# A minibinder for the ChsH2 OB-fold domain

## Target and site

The target is a bacterial protein containing a ChsH2 C-terminal OB-fold domain.

Target sequence: MTTARQPGLYDPGETPPQLRASRCGACETVAFPAMTIGCEVCGAPAERLAASPIAAAGVLYSVATVHLHHGKDIEAPFTMAEIELDDGPLIRATLRDVVDVASIGQRVHAEWFTTGVDDDGNDVVEPRFVVSESMETAGTAS

Starting binder, 79 residues: MKRRFETPKSGRLLKERQVEILREEGVVVDDRTLSALSFLGDRMDEVAERERLVVDVEIRGSVFWVRVEGQMFAMMIRR

Predicted starting complex, target first:
């Protein structure tokens, strides 16, 4: 069994991962995290906002290495990034792997990553982004 | 372009110097650019041990690359 690390932001039952964004019916703004009280761009009331699951995929906009001075007993160092999601929002997210700076401008997508176990023994997951393979390697499934 | 410079240990001053360099190179400095530079600056405020930072920067095509205090940073740029 799996549970979301942040259940308001994504649902582990959805593969590939999707992000729980909102869409404004008046100006079409997509926002993540979702707007709940009104559109921050055009001022439309909450009734004009709709839940809008969006793909956790886009273009790698920025990266920085992250070094944990206390790396023992915890996860390996990881890289933070800013992702331009296909559906519009710029978000900050964790990359699953340390990436080369040459990856800037390449496509990325999220995969589920297990971060721990909750009090009931369920795996706790969050999305982490990986560089997508844009080459023709995906054709072997037929 | 490749450049090396020194700056005091301050994320703000590092960011200001990088903005100057990017503007000299004709790069558009928009909110997304500033967000990325602030992220690097915040890291330097937290992790840098030296009073002065030695910073290597490079523009490679549409990417601005930075190395400082063992951290590597890159972002998309446009002119």
């Amino acid at each position: 069994m799996t549970t979301a690390r942040q259940p308001g932001l994504y649902d582990p039952g959805e593969t590939p991962p999707q992000l729980r964004a909102s869409r404004c019916g008046a100006c079409e703004t997509v926002a993540f995290p979702a707007m709940t009280i009104g559109c921050e761009v055009c001022g439309a009331p909450a009734e004009r906002l709709a839940a809008s699951p969006i793909a956790a995929a886009g273009v790698l906009y920025s990266v920085a290495t992250v070094h944990l001075h206390h790396g023992k007993d915890i996860e390996a160092p990881f890289t933070m990034a800013e992702i331009e999601l296909d559906d519009g929002p710029l978000i900050r997210a964790t990359l699953r792997d340390v990436v080369d700076v040459a990856s800037i401008g390449q496509r990325v997508h999220a995969e589920w990553f297990t971060t721990g176990v909750d009090d009931d023994g369920n795996d706790v997951v969050e999305p982490r982004f990986v560089v997508s393979e844009s080459m023709e390697t995906a054709g072997t499934a037929s | 372009m490749k450049r090396r410079f020194e700056t005091p240990k301050s994320g703000r001053l590092l960011k200001e110097r990088q903005v100057e360099i990017l503007r000299e190179e004709g790069v558009v400095v928009d909110d997304r650019t500033l967000s990325a530079l602030s992220f690097l600056g915040d890291r330097m405020d937290e992790v840098a041990e030296r009073e002065r930072l030695v910073v290597d920067v490079e523009i490679r095509g549409s990417v601005f690359w930075v190395r400082v205090e063992g951290q590597m940073f890159a972002m998309m740029i446009r002119r």

The site consists mostly of β-strands, including target residues Tyr61 to Val66, Met80, Glu82, Glu84, Leu90 and Arg92. A histidine-rich loop and the hydrophobic pair Val101 and Ile104 border them. In the starting design, binder strand 4 pairs with the Tyr61 strand while helix 2 lies against the sheet.

All structures and changes in binding described here are predicted, not measured. Each variant is made from and compared with the baseline, the best design up to that point.

## Binder strand 4

Ala74Val is predicted to weaken binding. Binder Ala74 shares a backbone hydrogen bond with target Val63 and rests against target Val101 and Ile104. The valine variant cannot be placed reliably, so its contacts are unknown, but a branched side chain may be too bulky this close to the paired strands.

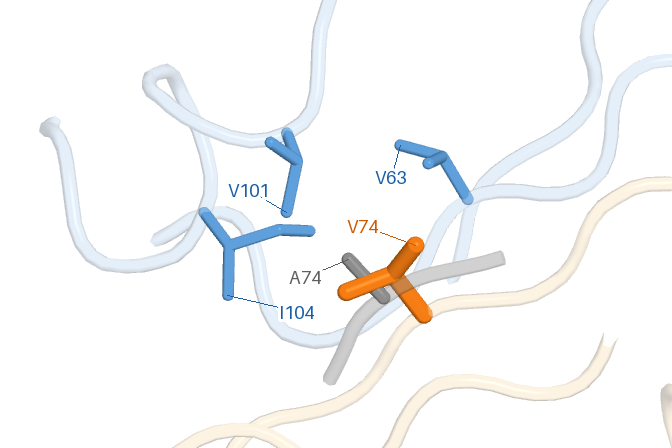
Ala74Val beside target Val63, Val101 and Ile104, with the old side chain gray, the new one orange and target residues blue. Throughout, dashed lines are the polar contacts of just the one model drawn; the discussion ignores those that don't recur across predictions.

With Met72Glu/Met76Pro, the modelled interface improves greatly, and this variant becomes the baseline. Binder Glu72 keeps the backbone pairing with target Thr65 and adds a hydrogen bond to target His67. Pro76, which has no amide hydrogen, loses methionine's backbone bond to target Tyr61 but still lies against that residue and Ile104. Elsewhere, binder Gly70 gains a backbone bond to His67, Arg43 shifts from target Val66 to Met80, and binder Val63 and Ala74 lose touch with Ile104. The strand pairing thus moves toward the histidine loop, though neither substitution can be credited alone.

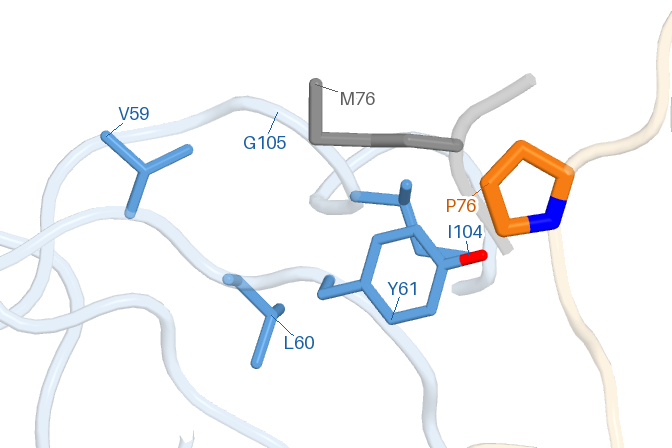
Met76Pro with target Tyr61, Ile104 and Gly105.

## Helix 2 and the entry to strand 4

Phe39Arg/Gly70Leu is strongly disfavored by the calculation. In the baseline, binder Phe39 covers target Ala64, Met80, Ala81, Glu82 and Arg92, while the Gly70 backbone bonds to target His67 and Leu68. The variant has no dependable bound model. Arginine may be repelled by Arg92, and leucine may resist a loop shape that glycine adopts easily.

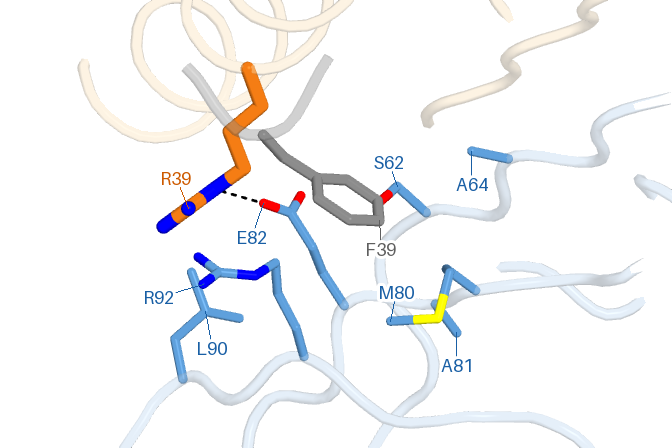
Phe39Arg with target Ala64, Met80, Glu82 and Arg92.

Phe39Val/Ala74Gly is expected to reduce affinity sharply, and the binder's placement is again uncertain. Both side chains shrink: valine probably cannot span the patch around target Met80, and glycine lacks the methyl group that meets target Val101. Either loss could be responsible.

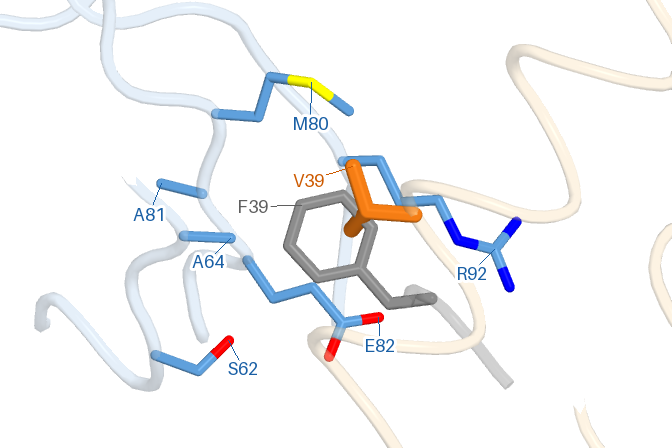
Phe39Val with target Ala64, Met80, Glu82 and Arg92.

Predicted binding is greatly reduced by Ser35Arg. The small serine on binder helix 2 hydrogen-bonds to target Glu82. Arginine could in principle pair with that carboxylate, but it lies against target Leu90 instead and the bond is lost. It seems too long for such a close partner.

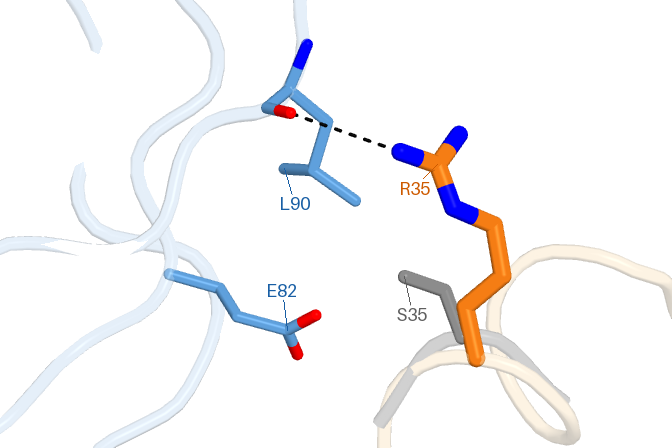
Ser35Arg with target Glu82 and Leu90.

With Phe39Gln/Gly70Asn, the modelled interface deteriorates badly, leaving no trustworthy arrangement to inspect. A polar amide is probably a poor replacement for the ring over target Met80, and asparagine may disturb the backbone bonds to the histidine loop. The two effects cannot be separated.

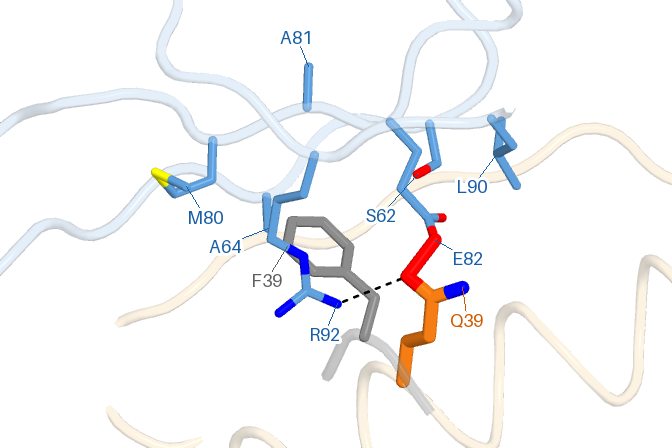
Phe39Gln with target Ala64, Met80, Glu82 and Arg92.

Gln71Thr is predicted to strengthen binding greatly and joins the baseline. At the start of binder strand 4, glutamine leans on target Val66, whereas threonine contacts target Ala64. Threonine is β-branched and well suited to strands, so it may also steady the segment that pairs with the target.

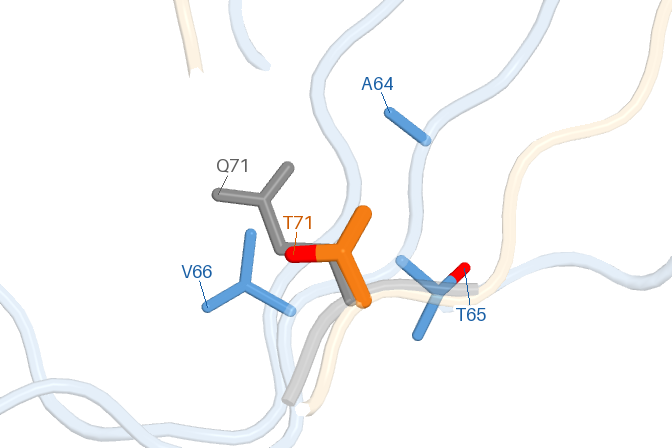
Gln71Thr with target Ala64, Thr65 and Val66.

## The ends of helix 2 and the binder's loops

Ser10Asp leaves predicted binding unchanged and is not kept. Neither residue in this binder loop makes lasting contact with the target, which probably explains why the added charge matters little.

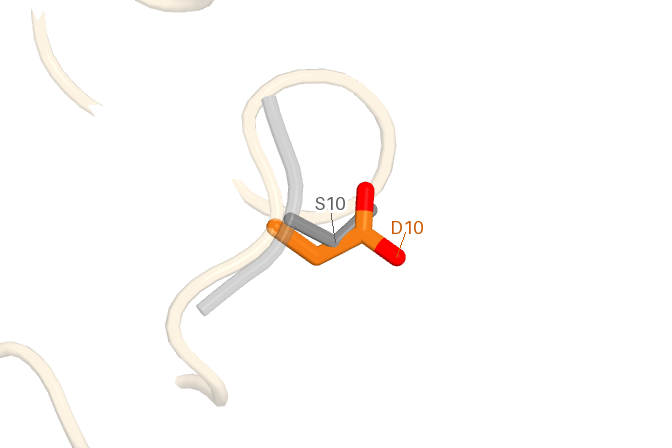
Ser10Asp, with no target residue near enough to draw.

The calculation neither favors nor disfavors Arg32Leu, so arginine stays. Leucine gives up the salt bridge to target Glu84 but preserves the backbone hydrogen bond to target Tyr61 and the packing against Tyr61 and Leu90. Nonpolar contact appears sufficient at this end of helix 2.

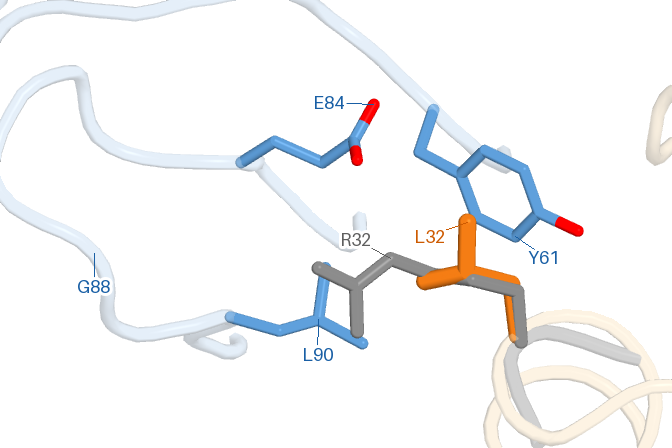
Arg32Leu with target Tyr61, Glu84 and Leu90.

Thr33Asp, one position along, is expected to reduce affinity markedly. Threonine only grazes target Tyr61, while aspartate hydrogen-bonds to it, so the contacts alone do not explain the result. Stripping water from a carboxylate may cost more than the new bond repays.

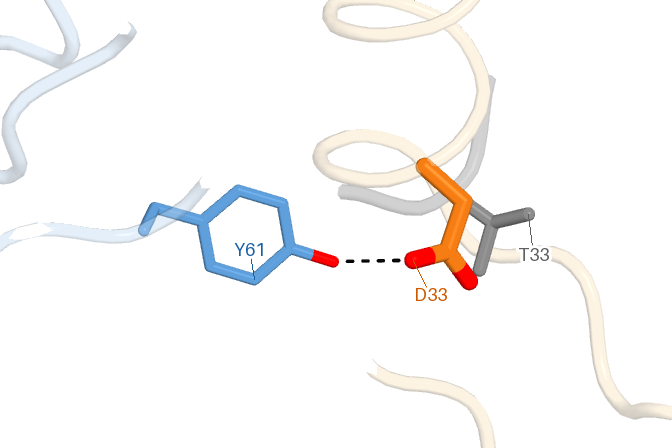
Thr33Asp with target Tyr61.

Arg43Ile/Trp65Ile is favored by the calculation, and both substitutions enter the baseline. On helix 2, Arg43 rests against target Met80, whereas Ile43 only brushes target Ala64 and Val66. On strand 3, Ile65 loses tryptophan's contact with target Val101, and binder Thr71 also loosens from Ala64. Reduced contact does not account for a gain. The isoleucines may suit the binder's own fold better, but their separate effects are unknown.

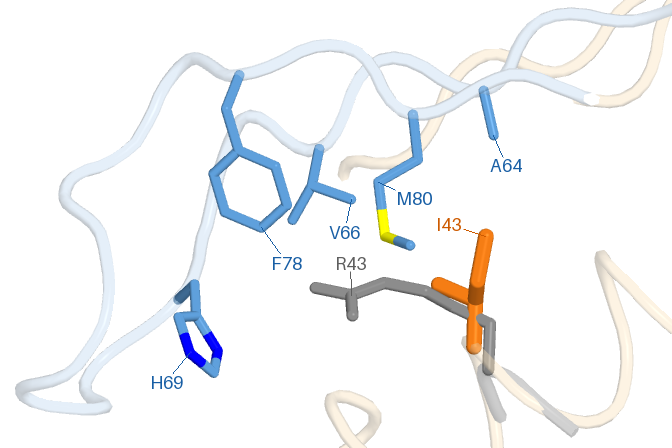
Arg43Ile with target Ala64, Val66 and Met80.

Predicted binding is essentially unchanged by Glu49Gln, and the baseline stands. Both side chains reach from a binder loop to hydrogen-bond with target His70, suggesting that this contact needs no negative charge.

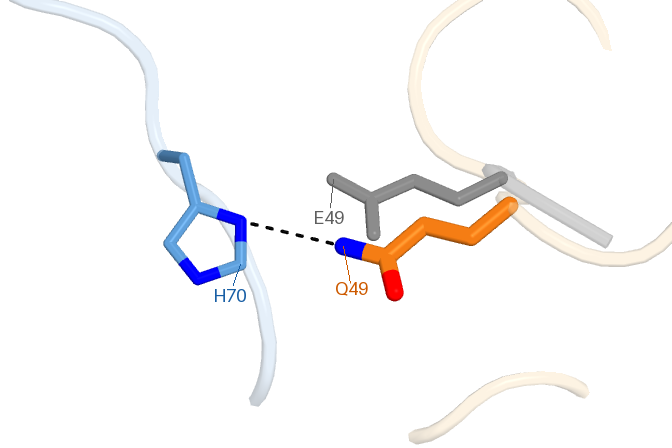
Glu49Gln with target His70.

## Strands 3 and 4 and the helix face

Pro76Arg is predicted to weaken binding. Proline sits against target Tyr61 and Ile104, while arginine only skims them and Gly105. Binder Val63 also loses target Val101. New hydrogen bonds from binder Thr33 and Ala36, and contact between binder Phe73 and target Ser62, do not compensate. A compact ring probably fits this hydrophobic spot better than a flexible, charged chain.

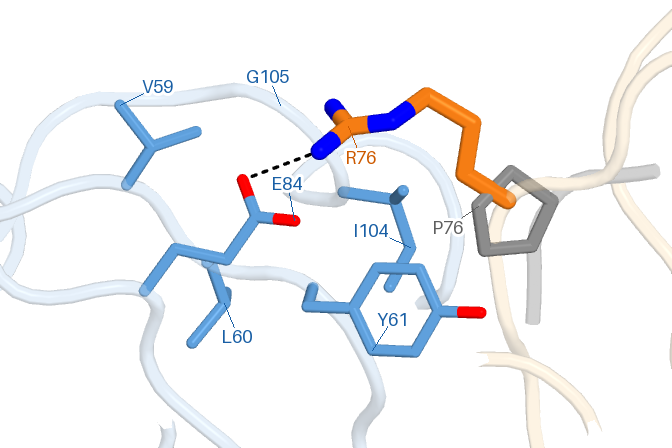
Pro76Arg with target Tyr61, Ile104 and Gly105.

Arg32Leu/Glu49Asn has little effect on expected affinity and is not adopted. Leucine again holds target Tyr61 and Leu90 without the Glu84 salt bridge, and the shorter Asn49 no longer bonds to target His70. Both polar contacts therefore look dispensable.

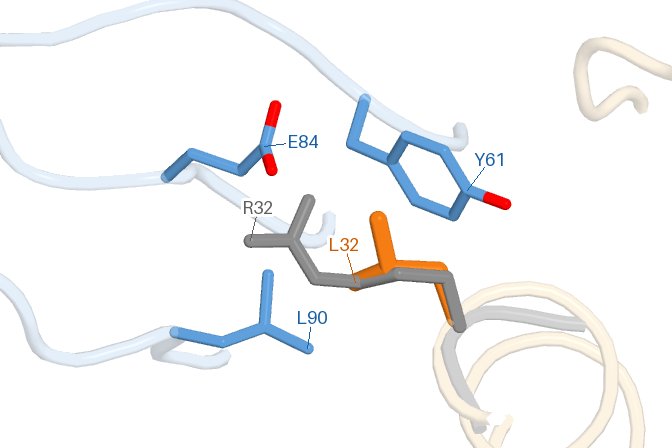
Arg32Leu with target Tyr61, Glu84 and Leu90.

With Leu13Tyr/Thr71Val, the modelled interface is about as good as before, and neither substitution is kept. Position 13, on binder helix 1, has no stable target contact with either residue. Thr71 lightly touches target Ala64, Thr65 and Val66, while valine settles against Val66. The two side chains share a branched shape, which may matter more than the hydroxyl.

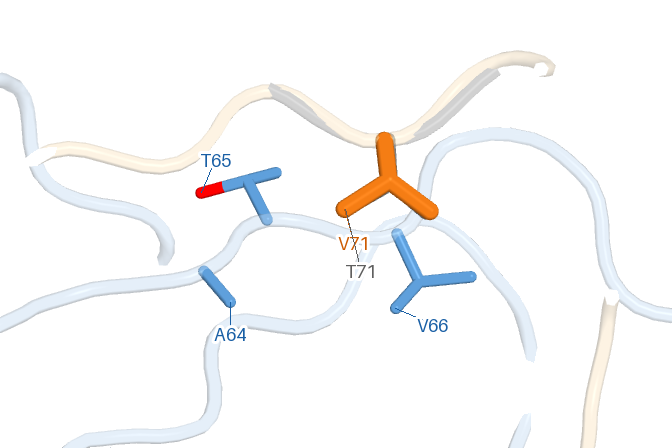
Thr71Val with target Ala64, Thr65 and Val66.

Val63Tyr, on binder strand 3, leaves predicted binding level with the baseline and is set aside. Valine contacts target Val101, and tyrosine reaches Ile104 as well. There appears to be room for a ring here, but no reward for it.

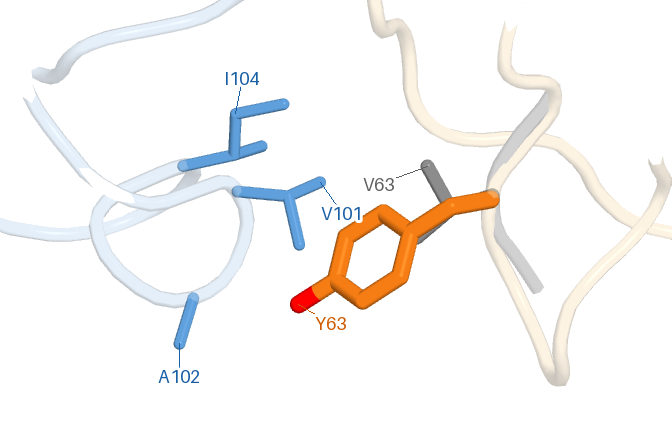
Binder Val63Tyr with target Val101, Ala102 and Ile104.

Glu72Asp is neutral in the calculation, so glutamate remains. Both residues pair with the backbone of target Thr65. Aspartate also hydrogen-bonds to target His67, which glutamate no longer does in this baseline, suggesting that the side-chain bond adds little.

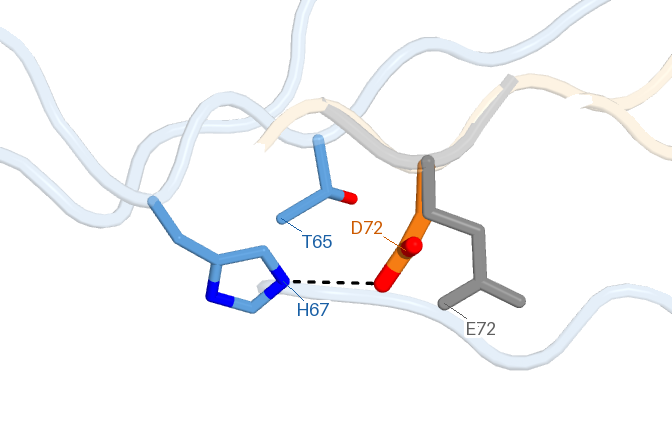
Glu72Asp with target Thr65 and His67.

Phe39Met/Pro76Arg is expected to reduce affinity. Methionine retains phenylalanine's contacts with target Met80, Ala81, Glu82 and Arg92. Arg76 forms backbone hydrogen bonds with target Tyr61 but loses proline's packing against Tyr61 and Ile104. Binder Thr33 and Ala36 again gain contacts, while binder Val63 loses target Val101. Because Pro76Arg is disfavored alone, it could explain the decline, leaving the effect of methionine unresolved.

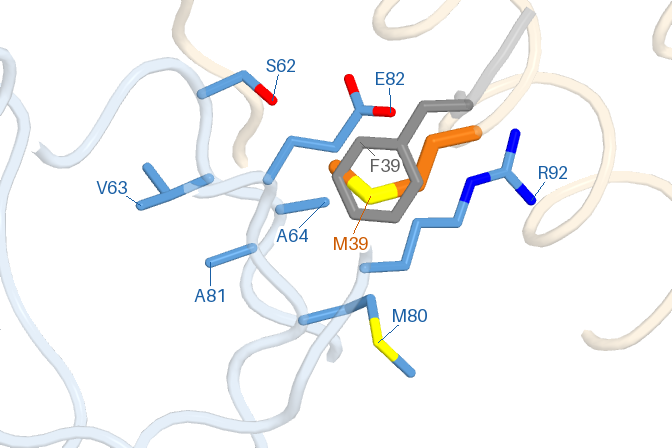
Phe39Met with target Met80, Ala81, Glu82 and Arg92.

## The whole interface

The best design overall carries Arg43Ile/Trp65Ile/Gln71Thr/Met72Glu/Met76Pro. Its predicted binding is greatly improved over the start, and its interface is modelled with confidence.

Final binder: MKRRFETPKSGRLLKERQVEILREEGVVVDDRTLSALSFLGDIMDEVAERERLVVDVEIRGSVFIVRVEGTEFAMPIRR

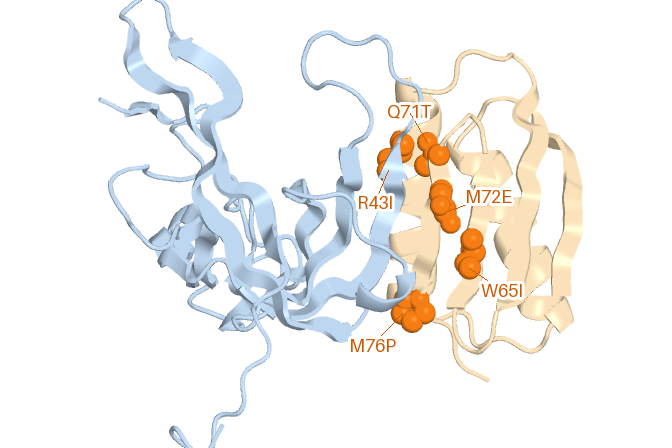
The final complex, with the target pale blue, the binder pale orange and side chains that differ from the start as orange spheres.

The predictions favor a binder that extends the target's sheet, with the backbones of Gly70, Glu72 and Ala74 bonded to target His67, Thr65 and Val63, respectively. Along this binder strand they favor threonine or valine at 71, accept either acidic residue at 72, and prefer a small alanine at 74. Proline at 76 suits the surface of target Tyr61 and Ile104.

On helix 2, the favored design places Ser35 against target Glu82, Phe39 over the target's Met80 patch, and Asp42 in a salt bridge with target Arg92. Arginine or leucine serves at binder position 32, and isoleucines at 43 and 65 are favored as a pair.

The calculations argue against valine at binder position 74, aspartate at 33, and arginine at 35 or 76. They also favor keeping Phe39 and Gly70, although that evidence comes only from combined substitutions.